Antibody substitutions against a head-tail connector protein

A helical tyrosine stands out at the binding site on the head-tail connector protein from Enterococcus casseliflavus: both chains of the starting antibody Fv touch it. All contacts and outcomes here are calculated from predicted structures of the interface, and none is measured.

Target sequence: MDLNEIKNYLRVDHSFDDTLLTTLKKVAEEYVYSAIELKNVQDSRFDLAVLLLIGHFYSNRSATTGENISSLPLGVTSLIHQLRGLGSDT

Starting design: VH: EVQLVESGGDLVKPGGSLKLSCAASGFTFSDYWMSWVRQTPDKRLEWVATISSDGSITYYPDSVKGRFTISRDNAKNTLYLQMSSLKSEDSAMYYCARNADEFIGEFDYWGQGTLVTVSA VL: DIVMTQSPSSLTVTAGEKVTMSCTSSQSKKKKKPKYVIVTWYQQKPGQPPKVLIYWEVMRASGVPDRFTGSGSGTDFTLTISSVQAEDLAVYYCQNNYISSPTFGGGTKLELK

Folding the sequences together gives this model.
Amino acid sequence: MDLNEIKNYLRVDHSFDDTLLTTLKKVAEEYVYSAIELKNVQDSRFDLAVLLLIGHFYSNRSATTGENISSLPLGVTSLIHQLRGLGSDT
Amino acid sequence: EVQLVESGGDLVKPGGSLKLSCAASGFTFSDYWMSWVRQTPDKRLEWVATISSDGSITYYPDSVKGRFTISRDNAKNTLYLQMSSLKSEDSAMYYCARNADEFIGEFDYWGQGTLVTVSA
Amino acid sequence: DIVMTQSPSSLTVTAGEKVTMSCTSSQSKKKKKPKYVIVTWYQQKPGQPPKVLIYWEVMRASGVPDRFTGSGSGTDFTLTISSVQAEDLAVYYCQNNYISSPTFGGGTKLELK
């Protein structure tokens, strides 16, 4: 999933946040890899979980209200559980 | 408001044992992974132990593995660190810390610490 | 384990100056390691425990002013304060946030002239 695909999903039509979005992709991927304990997963559920996380953090990047930093988007937990099942096939 | 209050730090001799406690309040303790982090006299921070929310998973660095045991009592909202075979390099301020979530080693709340001094 | 190296060890600056401090991660030789190193920055004021300042390399924690900016590329990470204020006097720690072996840098102490 490249930067243009991420920007299209988020409806970002400028380049001011390109470096931020690239970093958010990296951190979202590591988050999902850590949660599923697998590396180099090729599955659309992985890509969707990463995309949902990027959207979550991008939308909340300026929030300074004291909210819990460990909140996950609703669908991400379900996708993580489904992806953990792939590890049992090794 | 999240509060973490450590106790049990003391002066002990090398080879001694000590048990630290951390009283948690202001959050649902049983939902969170918890950790101990220490700060040595030279101000370096060193992670010491992590325990899962139900106590079934623990992590330790090699420097303390086999000597330290992290535990929790969810009914009492209390985290513990049992330390044995203490060495001078274990002298530090010991902080109780809450993990931000179960997948990363990020500590979003810290107590004020309890001081452990190991000296002959 | 991944070693986090911070530089400089201390900075002395005038209020209003821009400062940048750096953190570099080593490679782990262990089989169980993160695919990417992800950094959290902590601020520790005198007599206080550390507090999360920047998480996920770029996200400011609640209440952190926008003069604080985190960034990273590969193994190199930076914390920037665009205009230092008196309340920013602290030691700043970077941390590799891998769940089974989080590791801290040695810290950068920020002082005012």
């Amino acid at each position: 999933m490249d930067l243009n695909e991420i920007k299209n999903y988020l409806r970002v039509d400028h380049s001011f946040d390109d470096t931020l979005l690239t970093t958010l992709k990296k951190v979202a991927e590591e988050y999902v890899y850590s949660a599923i304990e697998l590396k180099n997963v090729q599955d659309s559920r992985f890509d969707l979980a990463v995309l949902l996380l990027i959207g979550h953090f991008y939308s909340n990047r300026s929030a300074t209200t004291g909210e819990n930093i460990s909140s996950l988007p609703l669908g991400v937990t379900s996708l993580i559980h489904q992806l953990r099942g792939l590890g049992s096939d090794t | 408001e999240v509060q973490l209050v450590e106790s049990g730090g003391d002066l002990v001799k090398p080879g001694g044992s000590l048990k630290l406690s951390c009283a948690a309040s202001g959050f649902t303790f049983s939902d969170y992974w918890m950790s101990w982090v220490r700060q040595t006299p030279d101000k370096r921070l060193e992670w010491v132990a992590t325990i899962s929310s139900d106590g079934s998973i623990t992590y330790y660095p090699d420097s303390v593995k086999g000597r330290f045991t992290i535990s929790r009592d969810n009914a009492k909202n209390t985290l513990y660190l049992q330390m044995s075979s203490l060495k001078s390099e274990d002298s530090a301020m010991y902080y109780c810390a809450r993990n931000a979530d179960e997948f990363i080693g990020e500590f979003d709340y810290w107590g004020q610490g309890t001081l452990v001094t190991v000296s002959a | 384990d991944i070693v986090m190296t911070q530089s400089p060890s201390s900075l002395t600056v005038t209020a209003g100056e821009k400062v940048t401090m750096s953190c570099t991660s080593s490679q782990s030789k262990k089989k169980k390691k993160p695919k990417y190193v992800i950094v959290t920055w902590y601020q520790q004021k005198p007599g206080q425990p550390p507090k999360v300042l920047i998480y996920w390399e770029v996200m400011r924690a609640s209440g952190v002013p926008d003069r604080f900016t985190g960034s990273g590329s590969g193994t190199d990470f930076t914390l920037t304060i665009s205009s230092v204020q008196a309340e920013d006097l602290a030691v700043y720690y970077c941390q590799n946030n891998y769940i089974s072996s989080p590791t801290f840098g040695g810290g950068t102490k920020l002082e005012l002239k």

Heavy and light chain residues carry the prefixes H: and L:, and unprefixed residues belong to the target. Numbering runs sequentially along each chain.

At the start, CDR-H3 surrounds that tyrosine, Tyr31, with H:Asp101, H:Phe103 and H:Ile104. From CDR-L2, L:Trp56 covers Val27, Ala28, Tyr31 and Phe57, while CDR-L1 rests against Glu30.

With H:Gly105Arg/L:Glu57Thr/L:Asn97His, the predicted hold on the target loosens. In the starting design, L:Glu57 of CDR-L2 forms a salt bridge with Lys26, and the other two positions, in CDR-H3 and CDR-L3, make no lasting contact. Threonine cannot supply that negative charge, which may explain the loss, but the candidate has no reliable placement to inspect.

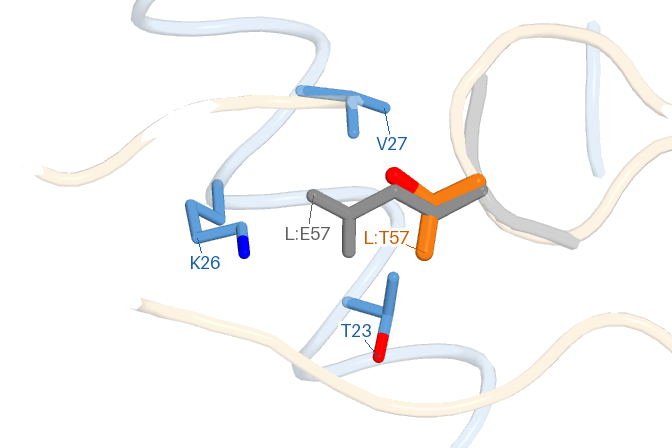
L:Glu57Thr overlaid on the earlier pose near Thr23, Lys26 and Val27, with the old side chain gray, the new one orange and target residues blue. Dashes in these pictures mark polar contacts in a single prediction; the text counts only contacts that most of the models share.

Versus the running best, still the starting design, H:Phe103Asn/H:Asp108Tyr is predicted to be the weaker binder. Both positions lie in CDR-H3, but only H:Phe103 steadily engages the target, nestling among Tyr31, Ala35, Leu72 and Ile80. A small polar amide is probably a poor match for that hydrophobic patch, although the new contacts are uncertain.

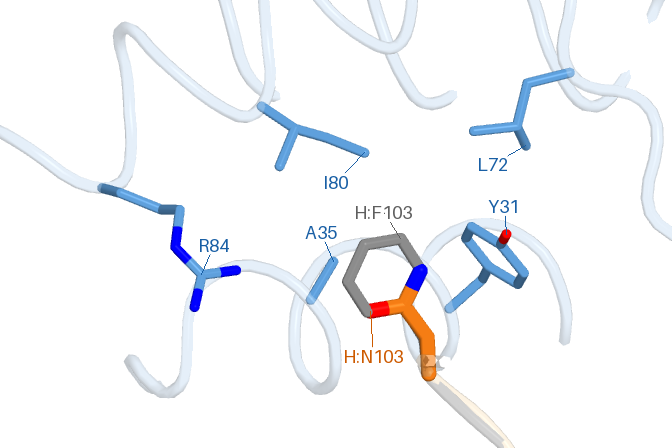
H:Phe103Asn overlaid on the earlier pose, among Tyr31, Ala35, Leu72 and Ile80.

Upon L:Tyr36Phe/L:Glu57Pro, the complex is expected to form less readily. L:Tyr36, which leans on Glu30 from CDR-L1, loses its hydroxyl. Proline removes the charge that pairs with Lys26 and may strain CDR-L2. No dependable geometry emerges, though losing L:Glu57 again accompanies a setback.

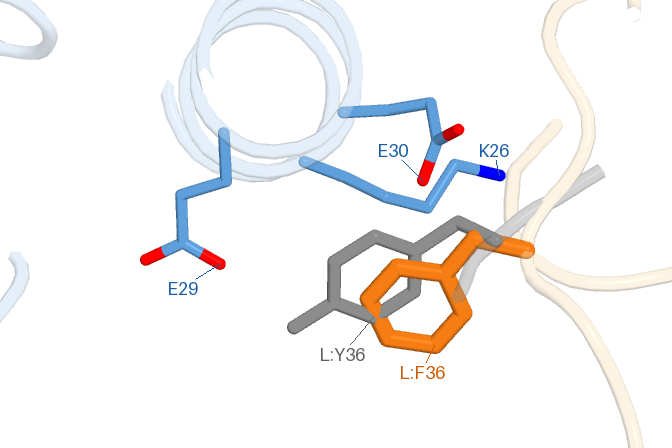
L:Tyr36Phe overlaid on the earlier pose, beside Lys26, Glu29 and Glu30.

With H:Ala100Leu/L:Lys35Arg applied, computed binding is enhanced. L:Lys35 in CDR-L1 only grazes Lys39 and Asn40, whereas arginine lies against Tyr33, hydrogen bonds to Tyr33 and Asn40, and makes a backbone hydrogen bond to Glu30. Its broad guanidinium group plausibly suits this polar and aromatic edge. In CDR-H3, H:Leu100 gives up alanine's backbone bond to Ser70. The binder also shifts, with H:Glu102 replacing H:Asp101 as the hydrogen bond partner of Tyr31, so neither substitution earns sole credit. This candidate becomes the running best.

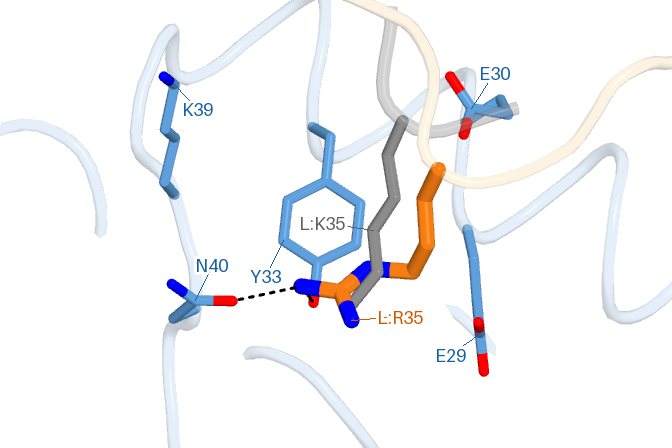
L:Lys35Arg with Glu30, Tyr33, Lys39 and Asn40.

With L:Lys33Tyr/L:Tyr36His, the modelled grip on the target loosens. In the running best, L:Tyr36 spans Lys26, Glu29 and Glu30 and hydrogen bonds to both glutamates. The shorter histidine only rests on Glu30. Nearby in CDR-L1, L:Tyr33 replaces an unengaged lysine but merely brushes Leu38. L:Arg35 gains a salt bridge to Glu30 and loses its bond to Asn40, which apparently fails to compensate.

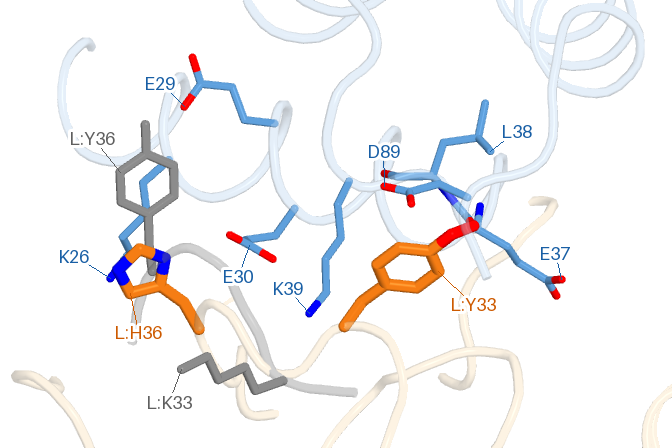
L:Tyr36His and L:Lys33Tyr with Lys26, Glu29, Glu30 and Leu38.

Against the running best, L:Lys31Ser/L:Lys33Tyr is computed to be the weaker binder. This time L:Tyr33 settles against the target's Tyr33, Leu38 and Lys39. However, the backbone hydrogen bond from L:Lys31 to Lys39 disappears, as do the bonds from L:Arg35 to Tyr33 and Asn40. The added packing seems to be worth less than the polar network CDR-L1 surrenders.

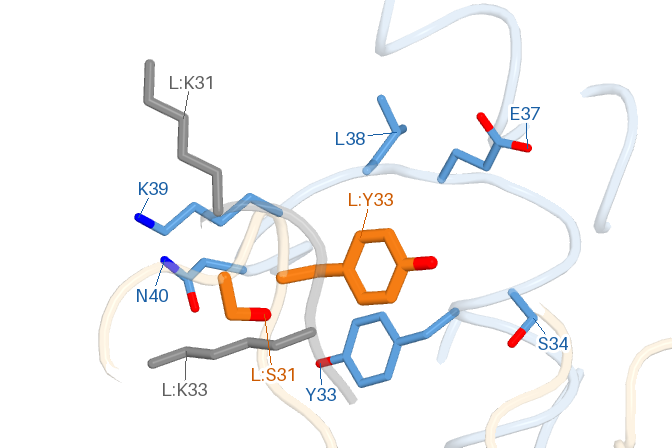
L:Lys33Tyr and L:Lys31Ser near Tyr33, Leu38 and Lys39, with the old binder overlaid on the new pose.

Upon H:Ile57Tyr/L:Tyr36His, the complex is predicted to form far less readily. H:Ile57 in CDR-H2 has no stable contact to lose, while the histidine again removes the tyrosine bonded to Glu29 and Glu30. The candidate cannot be positioned with confidence, and the old contacts do not explain the size of the drop.

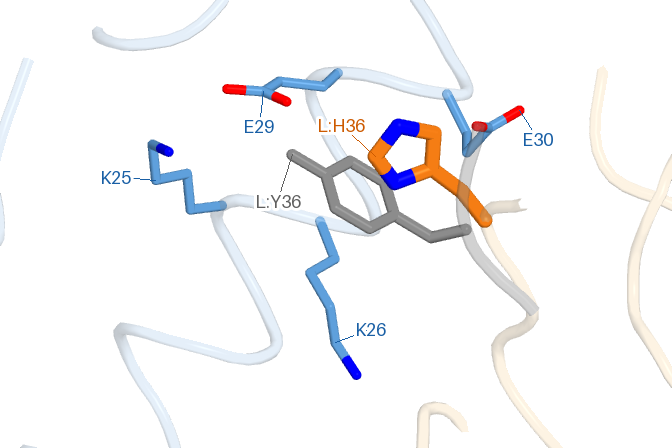
L:Tyr36His overlaid on the earlier pose, near Lys25, Lys26, Glu29 and Glu30.

With H:Asp31Ala/L:Tyr98Leu in place, predicted binding is reduced. Both positions are peripheral: H:Asp31 in CDR-H1 skims Asn68 and Ser70, and L:Tyr98 in CDR-L3 skims Glu30 and Ser34. Alanine keeps a faint touch on Ser70, and leucine loses contact. Elsewhere L:Val58 reaches Thr23, but L:Arg35 again lets go of Asn40, so the cost may be indirect.

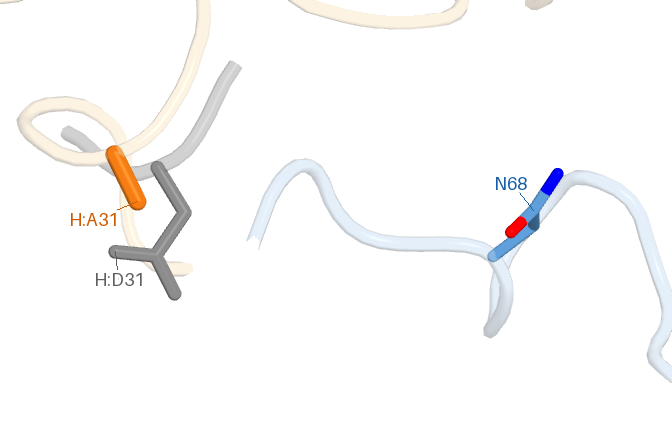
H:Asp31Ala beside Asn68.

With H:Asp101Leu/L:Lys33Tyr/L:Tyr36His, the computed hold on the target tightens. H:Asp101 lies against Ile69 and Ser70, and leucine keeps both while reaching Tyr31 and Phe57. In CDR-L1, L:Tyr33 meets Leu38, L:His36 retains only Lys26, and L:Arg35 loses its hydrogen bonds. New bonds join H:Tyr32 to Ser70 and L:Ser62 to the Thr64 backbone.

The same light chain pair is unfavorable by itself on this background, so H:Asp101Leu makes the difference. A nonpolar side chain probably fits among these rings better than a carboxylate, which is costly to bury. All three substitutions carry forward.

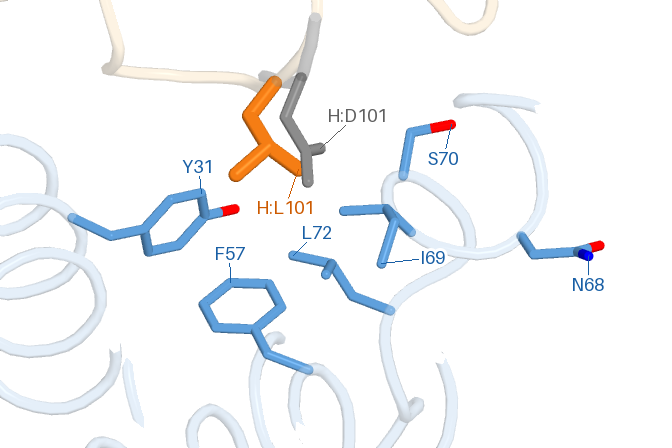
H:Asp101Leu with Tyr31, Phe57, Ile69 and Ser70.

Compared with the running best, H:Ile104Met/H:Glu106Ala is expected to be the stronger binder. Within CDR-H3, methionine touches Glu30 and Tyr31 just as isoleucine does, and neither residue at H:106 holds a contact. In the other chain, L:Val37 gains a backbone hydrogen bond to Lys26. Flexible methionine may fit more easily, or removing an acid may ease repulsion from the target's glutamates, but the contacts do not decide it. Both substitutions are kept.

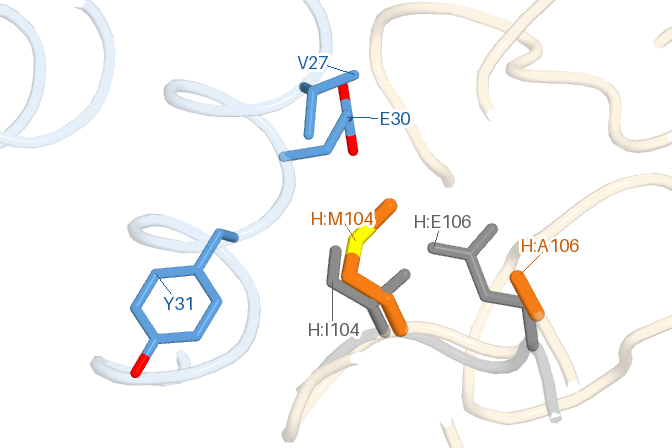
H:Ile104Met and H:Glu106Ala with Val27, Glu30 and Tyr31.

Upon H:Arg98Ser/H:Leu100Lys/L:Ser62Pro, the modelled complex forms much less readily. The two original CDR-H3 residues only graze the stretch from Gly66 to Ser70, whereas L:Ser62 in CDR-L2 sits on Thr64 and hydrogen bonds to its backbone. Proline has neither a hydroxyl nor an amide hydrogen to donate. That is one possible cause, but the candidate's orientation is unresolved.

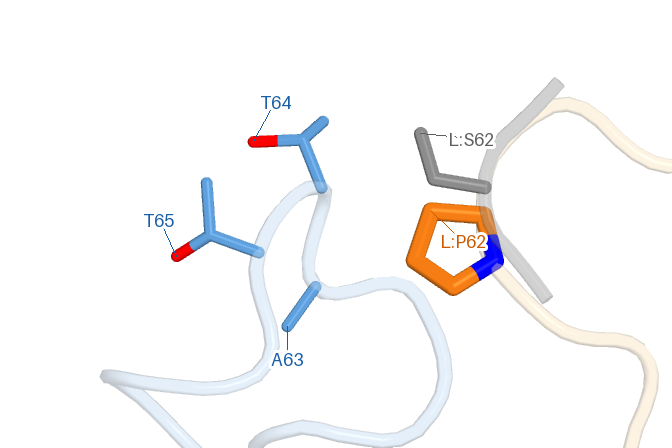
L:Ser62Pro overlaid on the earlier pose, next to Ala63, Thr64 and Thr65.

With L:Met59Ile/L:Ser62Asp applied, binding is predicted to be sharply reduced. Isoleucine loses the contact that the longer methionine makes with Arg61. Aspartate abandons Thr64 and scarcely reaches Thr65, perhaps because a carboxylate cannot donate a hydrogen bond as serine can. L:Trp56 also leaves Ile69 and L:Val37 loses its bond to Lys26, suggesting that the disturbance spreads beyond these CDR-L2 positions.

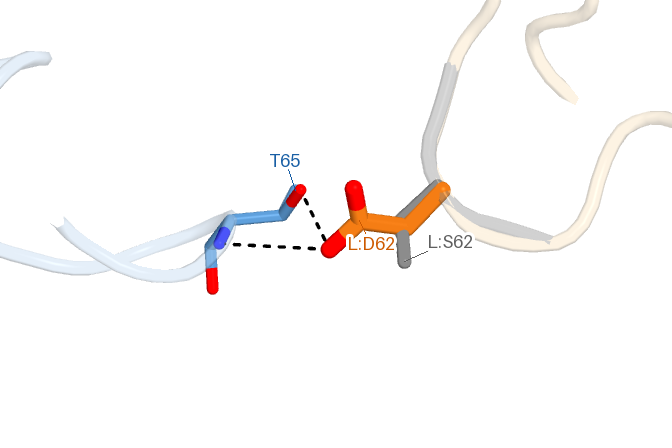
L:Ser62Asp beside Thr65, with the old binder overlaid on the new pose.

With H:Glu102Trp/H:Phe103Val/L:Ile99Gln, the predicted hold loosens greatly. In the running best, H:Glu102 hydrogen bonds to Tyr31, H:Phe103 covers Tyr31, Ser34 and Ala35, and L:Ile99 of CDR-L3 just brushes Ser34. Adding a bulky ring while shrinking its neighbor probably spoils the fit around Tyr31, though there is no trustworthy arrangement to confirm it.

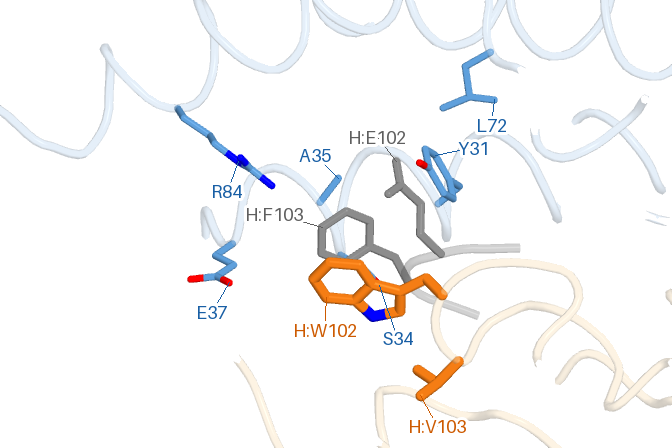
H:Glu102Trp and H:Phe103Val with Tyr31, Ser34, Ala35 and Leu72.

Versus the running best, L:Ile38Leu/L:Trp56Val/L:Val58Pro is modelled as a far weaker binder. L:Ile38 in CDR-L1 lies along Lys26, Val27 and Glu30. In CDR-L2, L:Trp56 bridges Leu24, Val27, Phe57 and Ile69, and L:Val58 meets Thr23. Valine is unlikely to fill the tryptophan's hydrophobic space, but the other changes may also matter, and the new placement is uncertain.

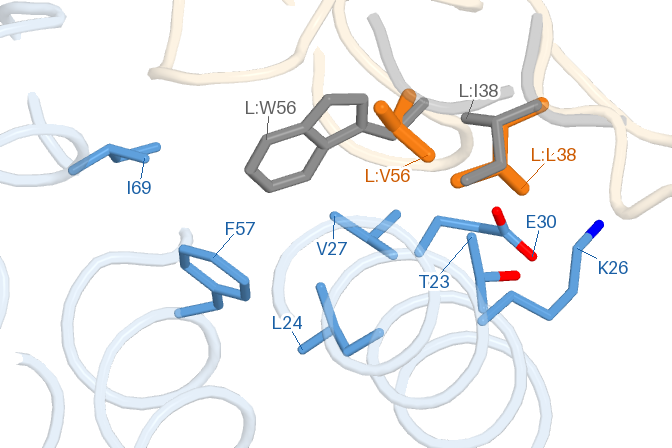
L:Ile38Leu and L:Trp56Val overlaid on the earlier pose, with Leu24, Val27, Glu30, Phe57 and Ile69.

Upon H:Trp33Ala/H:Ile57Tyr, the complex is computed to form more readily. Neither original residue engages the target steadily, nor does the new alanine in CDR-H1. H:Tyr57, however, reaches from CDR-H2 to Arg84, and aromatic rings pair well with arginine. H:Leu100 gains a backbone bond to Ser70 and H:Met104 reaches Val27, while H:Tyr32 loses its bond to Ser70 and H:Glu102 leaves Tyr31.

Since H:Ile57Tyr also appears in an earlier, much poorer candidate, any benefit seems to depend on context, perhaps on room freed by removing H:Trp33. The pair joins the running best.

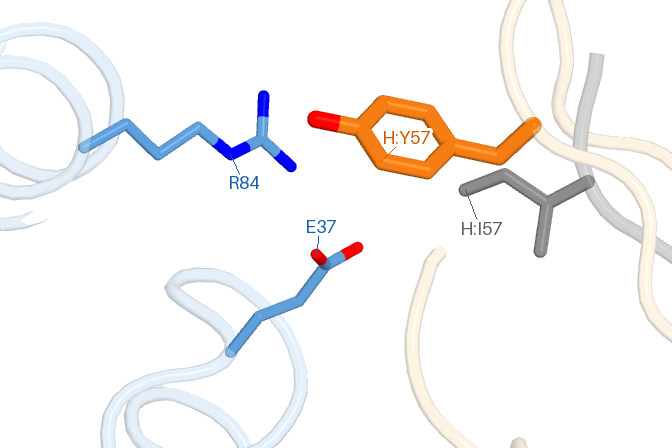
H:Ile57Tyr with Glu37 and Arg84.

With H:Leu101Tyr/H:Asp108Tyr/L:Ile38Lys applied, expected binding is greatly reduced. The binder sits differently, and H:Tyr101 keeps Tyr31 and Ile69 but trades Phe57 for Gly66. L:Lys38 only grazes Glu30 and Ser34, giving up isoleucine's close fit on Lys26, Val27 and Glu30. H:Tyr108 hydrogen bonds to Glu67, where aspartate merely skims Ser70. That new bond apparently cannot offset the disrupted packing, and the running best stands.

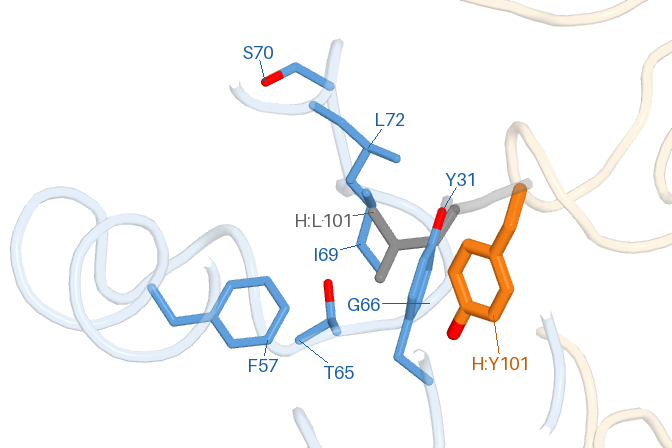
H:Leu101Tyr with Tyr31, Phe57, Gly66 and Ile69.

The best design overall combines H:Trp33Ala/H:Ile57Tyr/H:Ala100Leu/H:Asp101Leu/H:Ile104Met/H:Glu106Ala with L:Lys33Tyr/L:Lys35Arg/L:Tyr36His. It is predicted to bind far better than the start, through a confidently modelled interface.

Final design: VH: EVQLVESGGDLVKPGGSLKLSCAASGFTFSDYAMSWVRQTPDKRLEWVATISSDGSYTYYPDSVKGRFTISRDNAKNTLYLQMSSLKSEDSAMYYCARNLLEFMGAFDYWGQGTLVTVSA VL: DIVMTQSPSSLTVTAGEKVTMSCTSSQSKKKKYPRHVIVTWYQQKPGQPPKVLIYWEVMRASGVPDRFTGSGSGTDFTLTISSVQAEDLAVYYCQNNYISSPTFGGGTKLELK

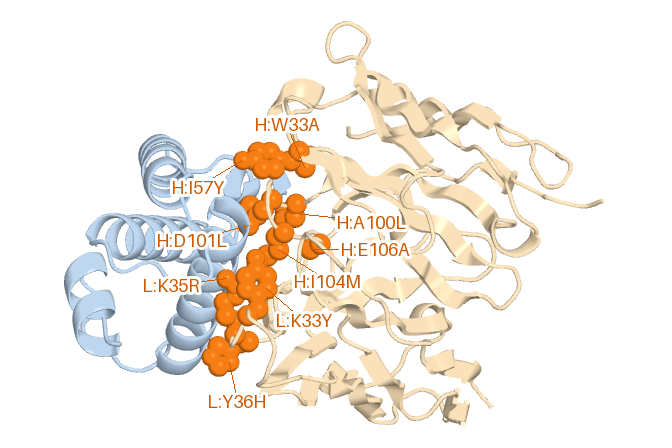
The whole final complex, with the target pale blue, the binder pale orange and side chains that differ from the start as orange spheres.

The predictions favor a binder that covers Tyr31, Val27, Phe57 and Ile69 with nonpolar side chains. The clearest evidence is for leucine over aspartate at H:101. Around it, the preferred set is an aromatic ring at H:103, methionine at H:104, a broad tryptophan at L:56 and isoleucine at L:38, although these are tested only in combinations.

At the rim, the predictions favor an acid at L:57 facing Lys26, a small hydrogen bond donor at L:62 for the Thr64 backbone, and methionine at L:59 against Arg61. Arginine at L:35 suits Tyr33, and tyrosine at H:57, accompanied by alanine at H:33, suits Arg84. They disfavor candidates that shrink the central aromatics, put charge on the hydrophobic patch, introduce proline into CDR-L2, or gain a peripheral contact at the expense of central packing.